Q: The target is a bacterial HTH crp-type domain-containing protein, possibly just one domain of it: MPTRGDKRLLSYFSECIKRTGSYEFDIPYNRQQLADYLNVERSALSNELSLMQRDGLIRYEKNHFAVTEQLG

The starting binder is this nanobody: QVQLQESGGGLVQAGGSLRLSCTTSGLTLDRYVMSWFRQAPGEEREFVGAIRVRYGLIDYADSVKGRFTISRDNAKNTFYLQMNSLKTEDTAVYYCAARESKGRITPTTYAYWGQGTQVTVSS

Co-folded model of the target and the binder:
Amino acid sequence: MPTRGDKRLLSYFSECIKRTGSYEFDIPYNRQQLADYLNVERSALSNELSLMQRDGLIRYEKNHFAVTEQLG
Amino acid sequence: QVQLQESGGGLVQAGGSLRLSCTTSGLTLDRYVMSWFRQAPGEEREFVGAIRVRYGLIDYADSVKGRFTISRDNAKNTFYLQMNSLKTEDTAVYYCAARESKGRITPTTYAYWGQGTQVTVSS
Repeated sequence: MPTRGDKRLLSYFSECIKRTGSYEFDIPYNRQQLADYLNVERSALSNELSLMQRDGLIRYEKNHFAVTEQLG
Repeated sequence: QVQLQESGGGLVQAGGSLRLSCTTSGLTLDRYVMSWFRQAPGEEREFVGAIRVRYGLIDYADSVKGRFTISRDNAKNTFYLQMNSLKTEDTAVYYCAARESKGRITPTTYAYWGQGTQVTVSS
């Protein structure tokens, strides 16, 4: 089952794609700000991003993200 | 010891429905992609659909979208393929398969396979 951070992060990326019309985008948050925005622990956010990248769902650097697999 | 076992195959008329089950043991499921493949006689094994268990993300081959649904019983180590609006072209041996969640999904990365269950769709 998805973790709480998994669900919130996937939803956030989906909204970014809708807003920008692109699977590649910048976000206006650093990691602590993003964690606060999603109401998750920073360490849990960082771990989830790492797992998503290892699994091939995303690539990222700093505040730049590319979603490489359809999210729903 | 990892084991995958399909069940629920059989003979069904075109337009009918059938539900296949894949019972799993020996897997830490959220580390895996669980998938359905099928193979008709003389054909290459064809991807049908997959679920990335950790994320609940499901993907289907174009040929079955809208007709087939993958689901999971959280109380059991069982995955389902609900097949509706069946066509004679769906006749095949259906396999469940598992691979680790790391990396891109490709047919050659599946480590575990069931023995298969025959689905025959008559007109």

How does it sit on the target?

A: It has no reliable pose. All structures and binding effects here are model predictions, not experimental results. Numbering is sequential along each chain, without an antibody scheme. Each variant is made from and compared with the reference, the best design so far.

Q: What does D30S+V33I+K102Y do?

A: It ranks worse. CDR1 loses an acid and gains a little bulk, while CDR3 trades a positive charge for a ring. Neither design docks convincingly, so the cause is unclear.

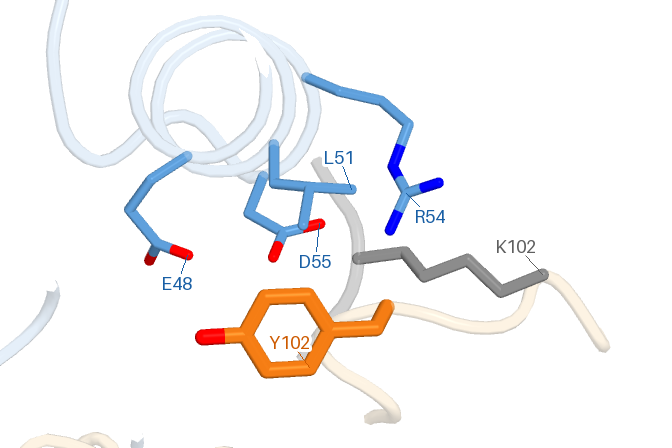
K102Y is overlaid near target E48, L51, R54 and D55, with the old side chain gray, the new orange and the target's residues blue. Only one of the repeated predictions is pictured each time, with dashes for its possible hydrogen bonds; the discussion ignores those that don't recur across predictions.

Q: And R52H+S101N+G103Y?

A: This also ranks worse. It shortens a basic CDR2 side chain and enlarges two CDR3 residues, but the pose stays uncertain and their effects cannot be separated.

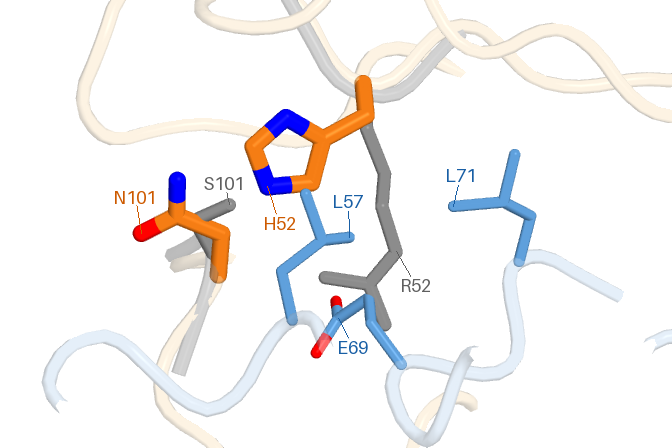
R52H and S101N are overlaid near target L57, E69 and L71.

Q: What about R52L alone?

A: Leucine ranks worse. That suggests arginine's charge or hydrogen bonding is useful in CDR2, although there is no dependable pose to show how.

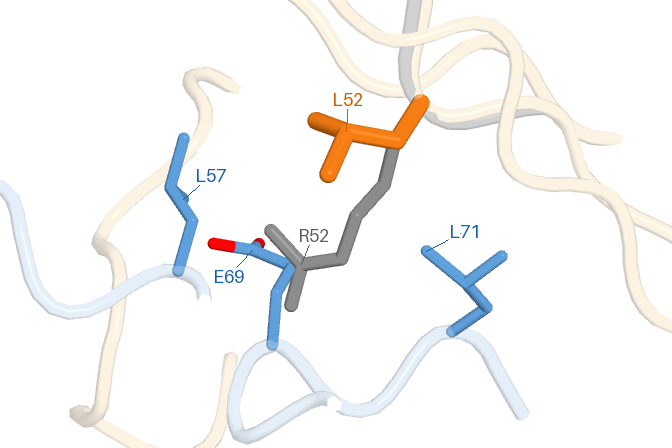
R52L is overlaid near target L57, E69 and L71.

Q: How does D59R fare?

A: It ranks better and becomes the reference. A pose emerges, with this CDR2 arginine just grazing target E69. Reversing the charge may ease repulsion from that acid, but so faint a contact explains little.

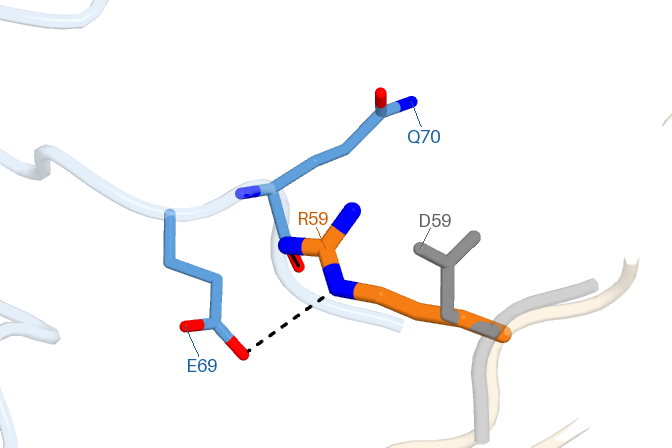
D59R appears beside target E69 and Q70.

Q: What happens with R99A+G103Y+T109D in CDR3?

A: The variant ranks far better, and all three mutations carry forward. Where glycine only brushed target D55, Y103 lies against target G56, I58, R59, A66, V67 and T68, with a backbone hydrogen bond to T68. Binder positions 99 and 109 make no lasting contact before or after.

The pose also moves. Binder R31 meets target R54, and binder R52 trades its salt bridge with target E69 for packing on G72 and a hydrogen bond to Q70's backbone. Binder Y55 leaves target L10. The new ring plausibly contributes, but this variant does not isolate it.

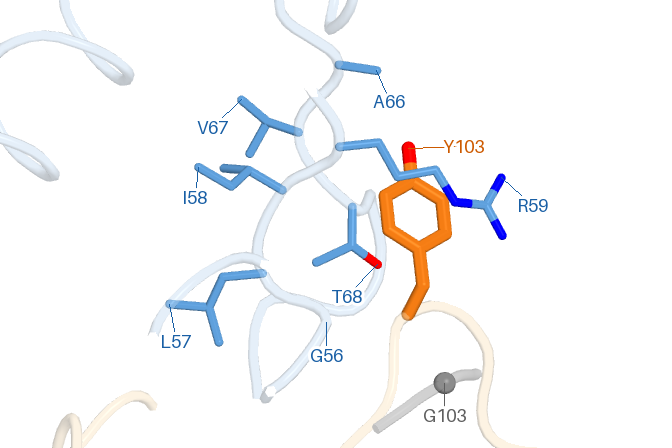
G103Y is overlaid near target G56 through R59 and A66 through T68.

Q: What does S101K do in the same loop?

A: It ranks far worse. Lysine gains a salt bridge with target D55 but loses serine's hydrogen bond to that residue's backbone. Binder Y55 also loses its bond to target L51's backbone. A small, well-placed hydrogen bond donor seems more valuable here than a complementary charge.

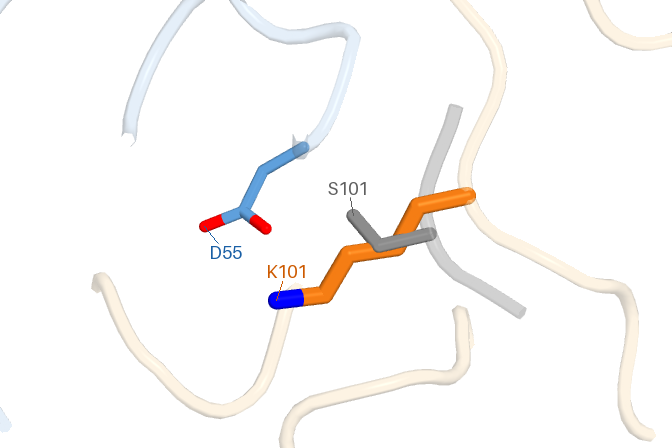
S101K appears beside target D55.

Q: And A50L+Y55W+S101I?

A: That combination ranks far worse, with no reliable pose. In the reference, CDR2's A50 skims target G72, while binder Y55 rests against target M52, D55 and L57 and hydrogen bonds to D55 and L51's backbone. All three replacements add bulk, and two remove hydroxyls, so crowding or lost bonds could be responsible.

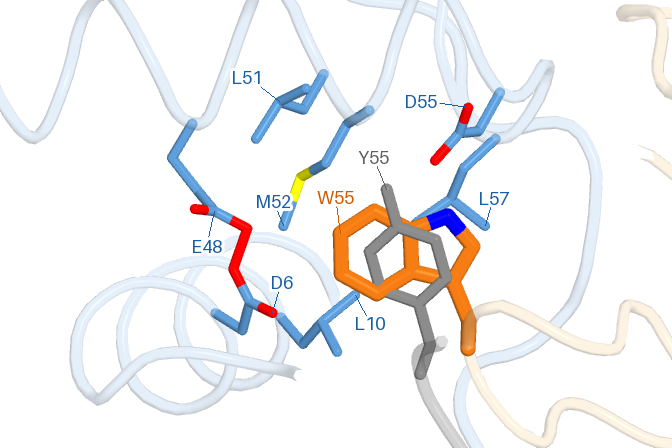
Y55W is shown with target residues including L51, M52, D55 and L57.

Q: How about D30E+R52D+R59S?

A: It ranks far worse and cannot be placed confidently. Binder D30 has no stable contact to lose, but both CDR2 arginines do. R52 bonds to the backbones of target D55 and Q70, and binder R59 lies against target Q70 and G72. Aspartate cannot donate those bonds, and extra negative charge may suit this acidic neighborhood poorly. No single mutation can be blamed.

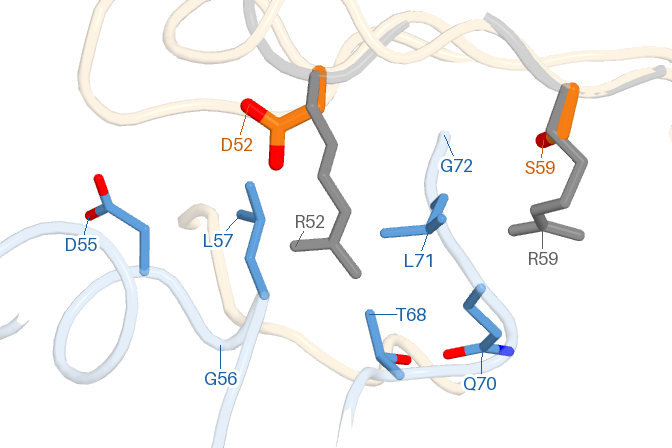
R52D and R59S are overlaid on the reference pose near target D55, L57 and Q70 through G72.

Q: What does D30N do by itself?

A: It ranks about the same, so the reference stays. Asparagine just reaches target M1, suggesting a peripheral CDR1 position where the charge matters little.

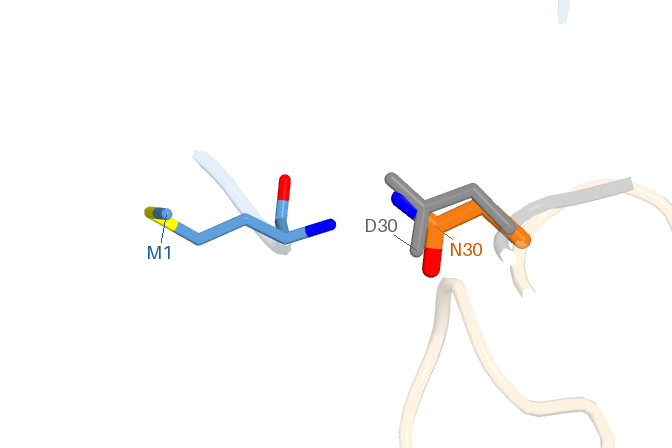
D30N appears beside target M1.

Q: And R59Y?

A: Tyrosine here ranks far worse. Its packing moves from target Q70 and G72 to E69 and L71. Binder F47, L57 and I105 gain contacts, but binder R52 loses its hold on target Q70 and G72. The additions apparently fail to compensate for that rearrangement.

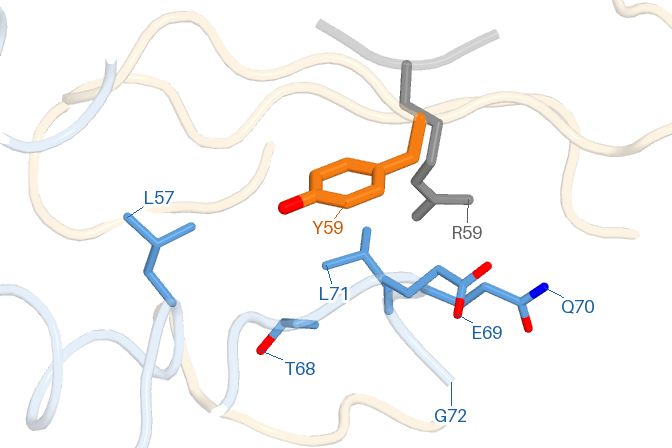
R59Y is shown with target L57 and T68 through G72.

Q: What comes of Y103E?

A: It ranks worse. Glutamate keeps contact with target G56 and T68 and forms a salt bridge with target R59, but gives up I58, A66, V67 and the backbone bond to T68. The pose shifts, returning binder R52 to target E69. Charge pairing seems an incomplete substitute for a ring covering this partly hydrophobic patch.

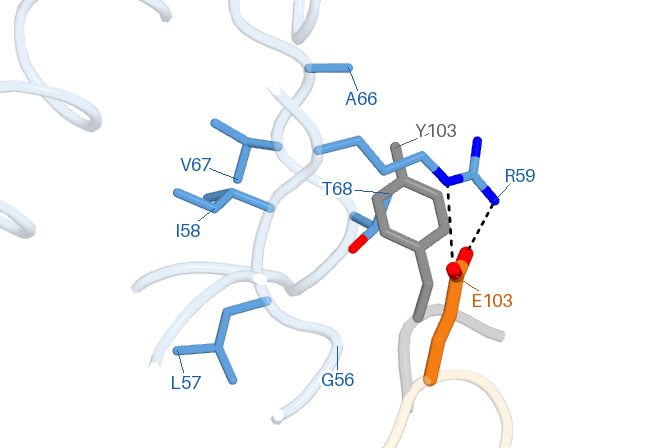
Y103E is shown with target G56 through R59 and A66 through T68.

Q: How does R104I compare?

A: It ranks far worse. The local contacts do not explain this: the CDR3 arginine hardly reaches target Q70, and isoleucine only grazes E69. The pose moves, however, and binder R52 again exchanges target Q70 and G72 for E69. R104 may help indirectly, through loop shape or charge.

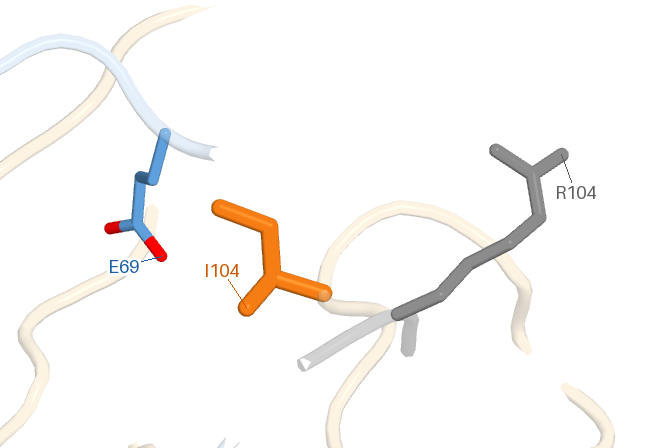
R104I is overlaid near target E69.

Q: What about K102R?

A: The ranking is essentially unchanged, and lysine stays. Both residues make a backbone-to-backbone hydrogen bond with target D55, which may be why either basic side chain serves.

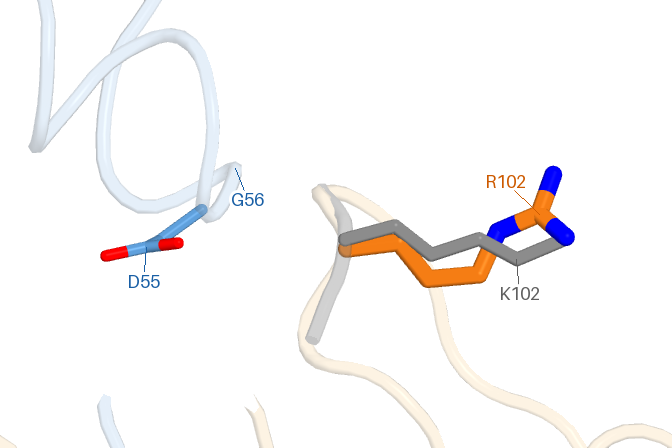
K102R appears beside target D55 and G56.

Q: And Y103G?

A: Restoring glycine ranks far worse. Broad packing across the target's strands shrinks to glancing contact with D55 and G56, and binder R52 releases target Q70 and G72. This isolates the tyrosine's importance in the reference. Context still matters, since G103Y is also part of the earlier variant with R52H+S101N that ranks worse.

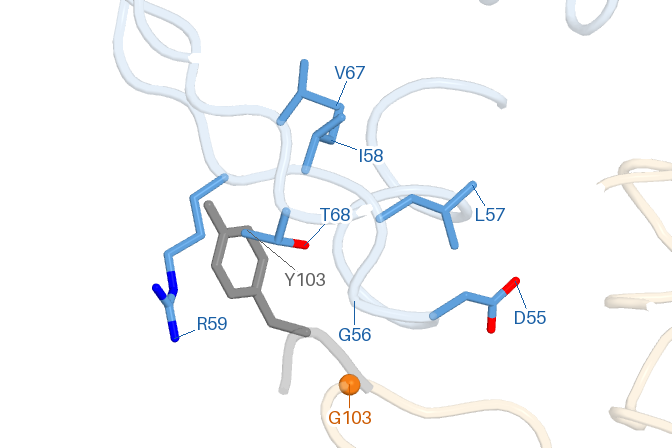
Y103G is shown with target D55 through R59, V67 and T68.

Q: What does Y55F+I58R+R59D do?

A: It ranks far worse, leaving no trustworthy pose. Within CDR2, it removes Y55's hydroxyl, puts a charge where I58 skims target G72, and restores the starting acid at position 59. That reversal is a plausible contributor given the D59R result, but the hydroxyl's own value remains unresolved.

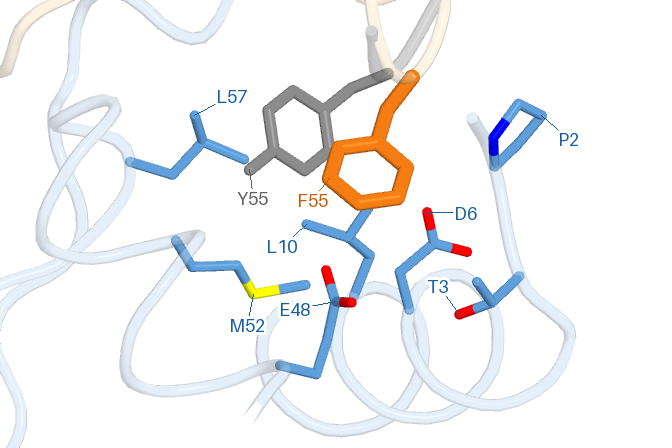
Y55F is overlaid on the reference pose near target residues including L10, E48, M52 and L57.

Q: And D30N+R54I+R104K?

A: This ranks far worse, and the pose becomes uncertain. In the reference, binder R54 in CDR2 forms a salt bridge with target E48 and bonds to M1's backbone, despite lying near the target's own R54. Isoleucine's side chain can do neither. D30N alone is neutral, which points toward R54I, R104K or both.

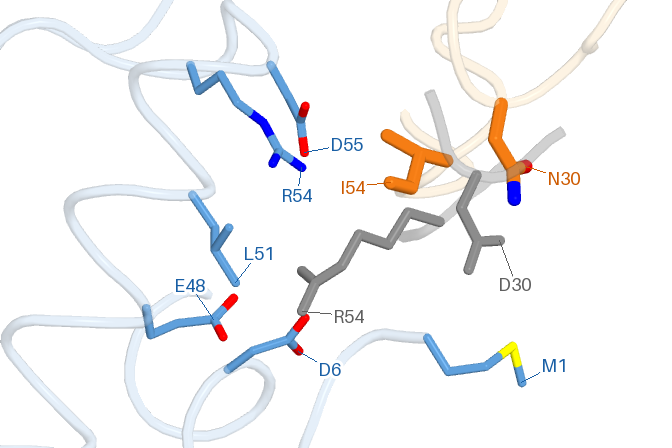
R54I and D30N are shown with target M1, D6, E48, L51, R54 and D55.

Q: Which design is best overall?

A: The one carrying D59R+R99A+G103Y+T109D, which ranks far better than the start and has a confident predicted interface: QVQLQESGGGLVQAGGSLRLSCTTSGLTLDRYVMSWFRQAPGEEREFVGAIRVRYGLIRYADSVKGRFTISRDNAKNTFYLQMNSLKTEDTAVYYCAAAESKYRITPTDYAYWGQGTQVTVSS

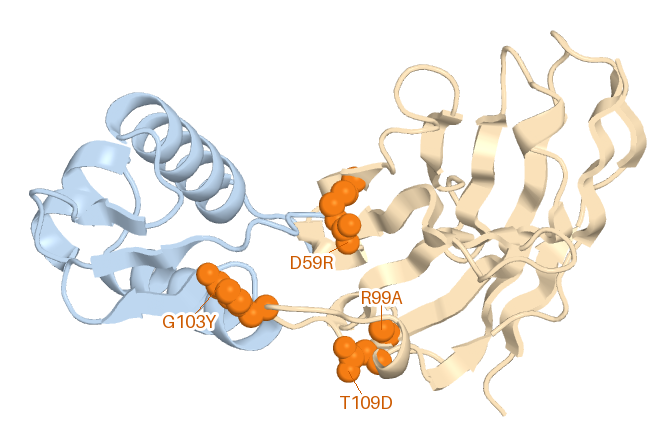
The whole complex shows the target in pale blue and the binder in pale orange, with side chains changed from the start as orange spheres.

Q: What does this target want from a binder?

A: The predictions favor an interface carried by CDR2 and CDR3. In CDR3, they favor tyrosine at 103 across the target's strands and a small hydrogen bond donor, serine, at 101 against target D55. Binder K102 and I105 add backbone bonds, and arginine is preferred to isoleucine at 104.

In CDR2, they favor arginines at 52 and 59 engaging the target's Q70 to G72 tail. Binder R54 pairs with target E48, and binder Y55 both packs and hydrogen bonds against the same helix, though these two are changed only in combinations.

Binder positions 30 and 102 tolerate conservative swaps. The predictions argue against acids at binder 59 or 103, a long side chain at 101, and new salt bridges or packing gained at the expense of existing bonds to the target's backbone.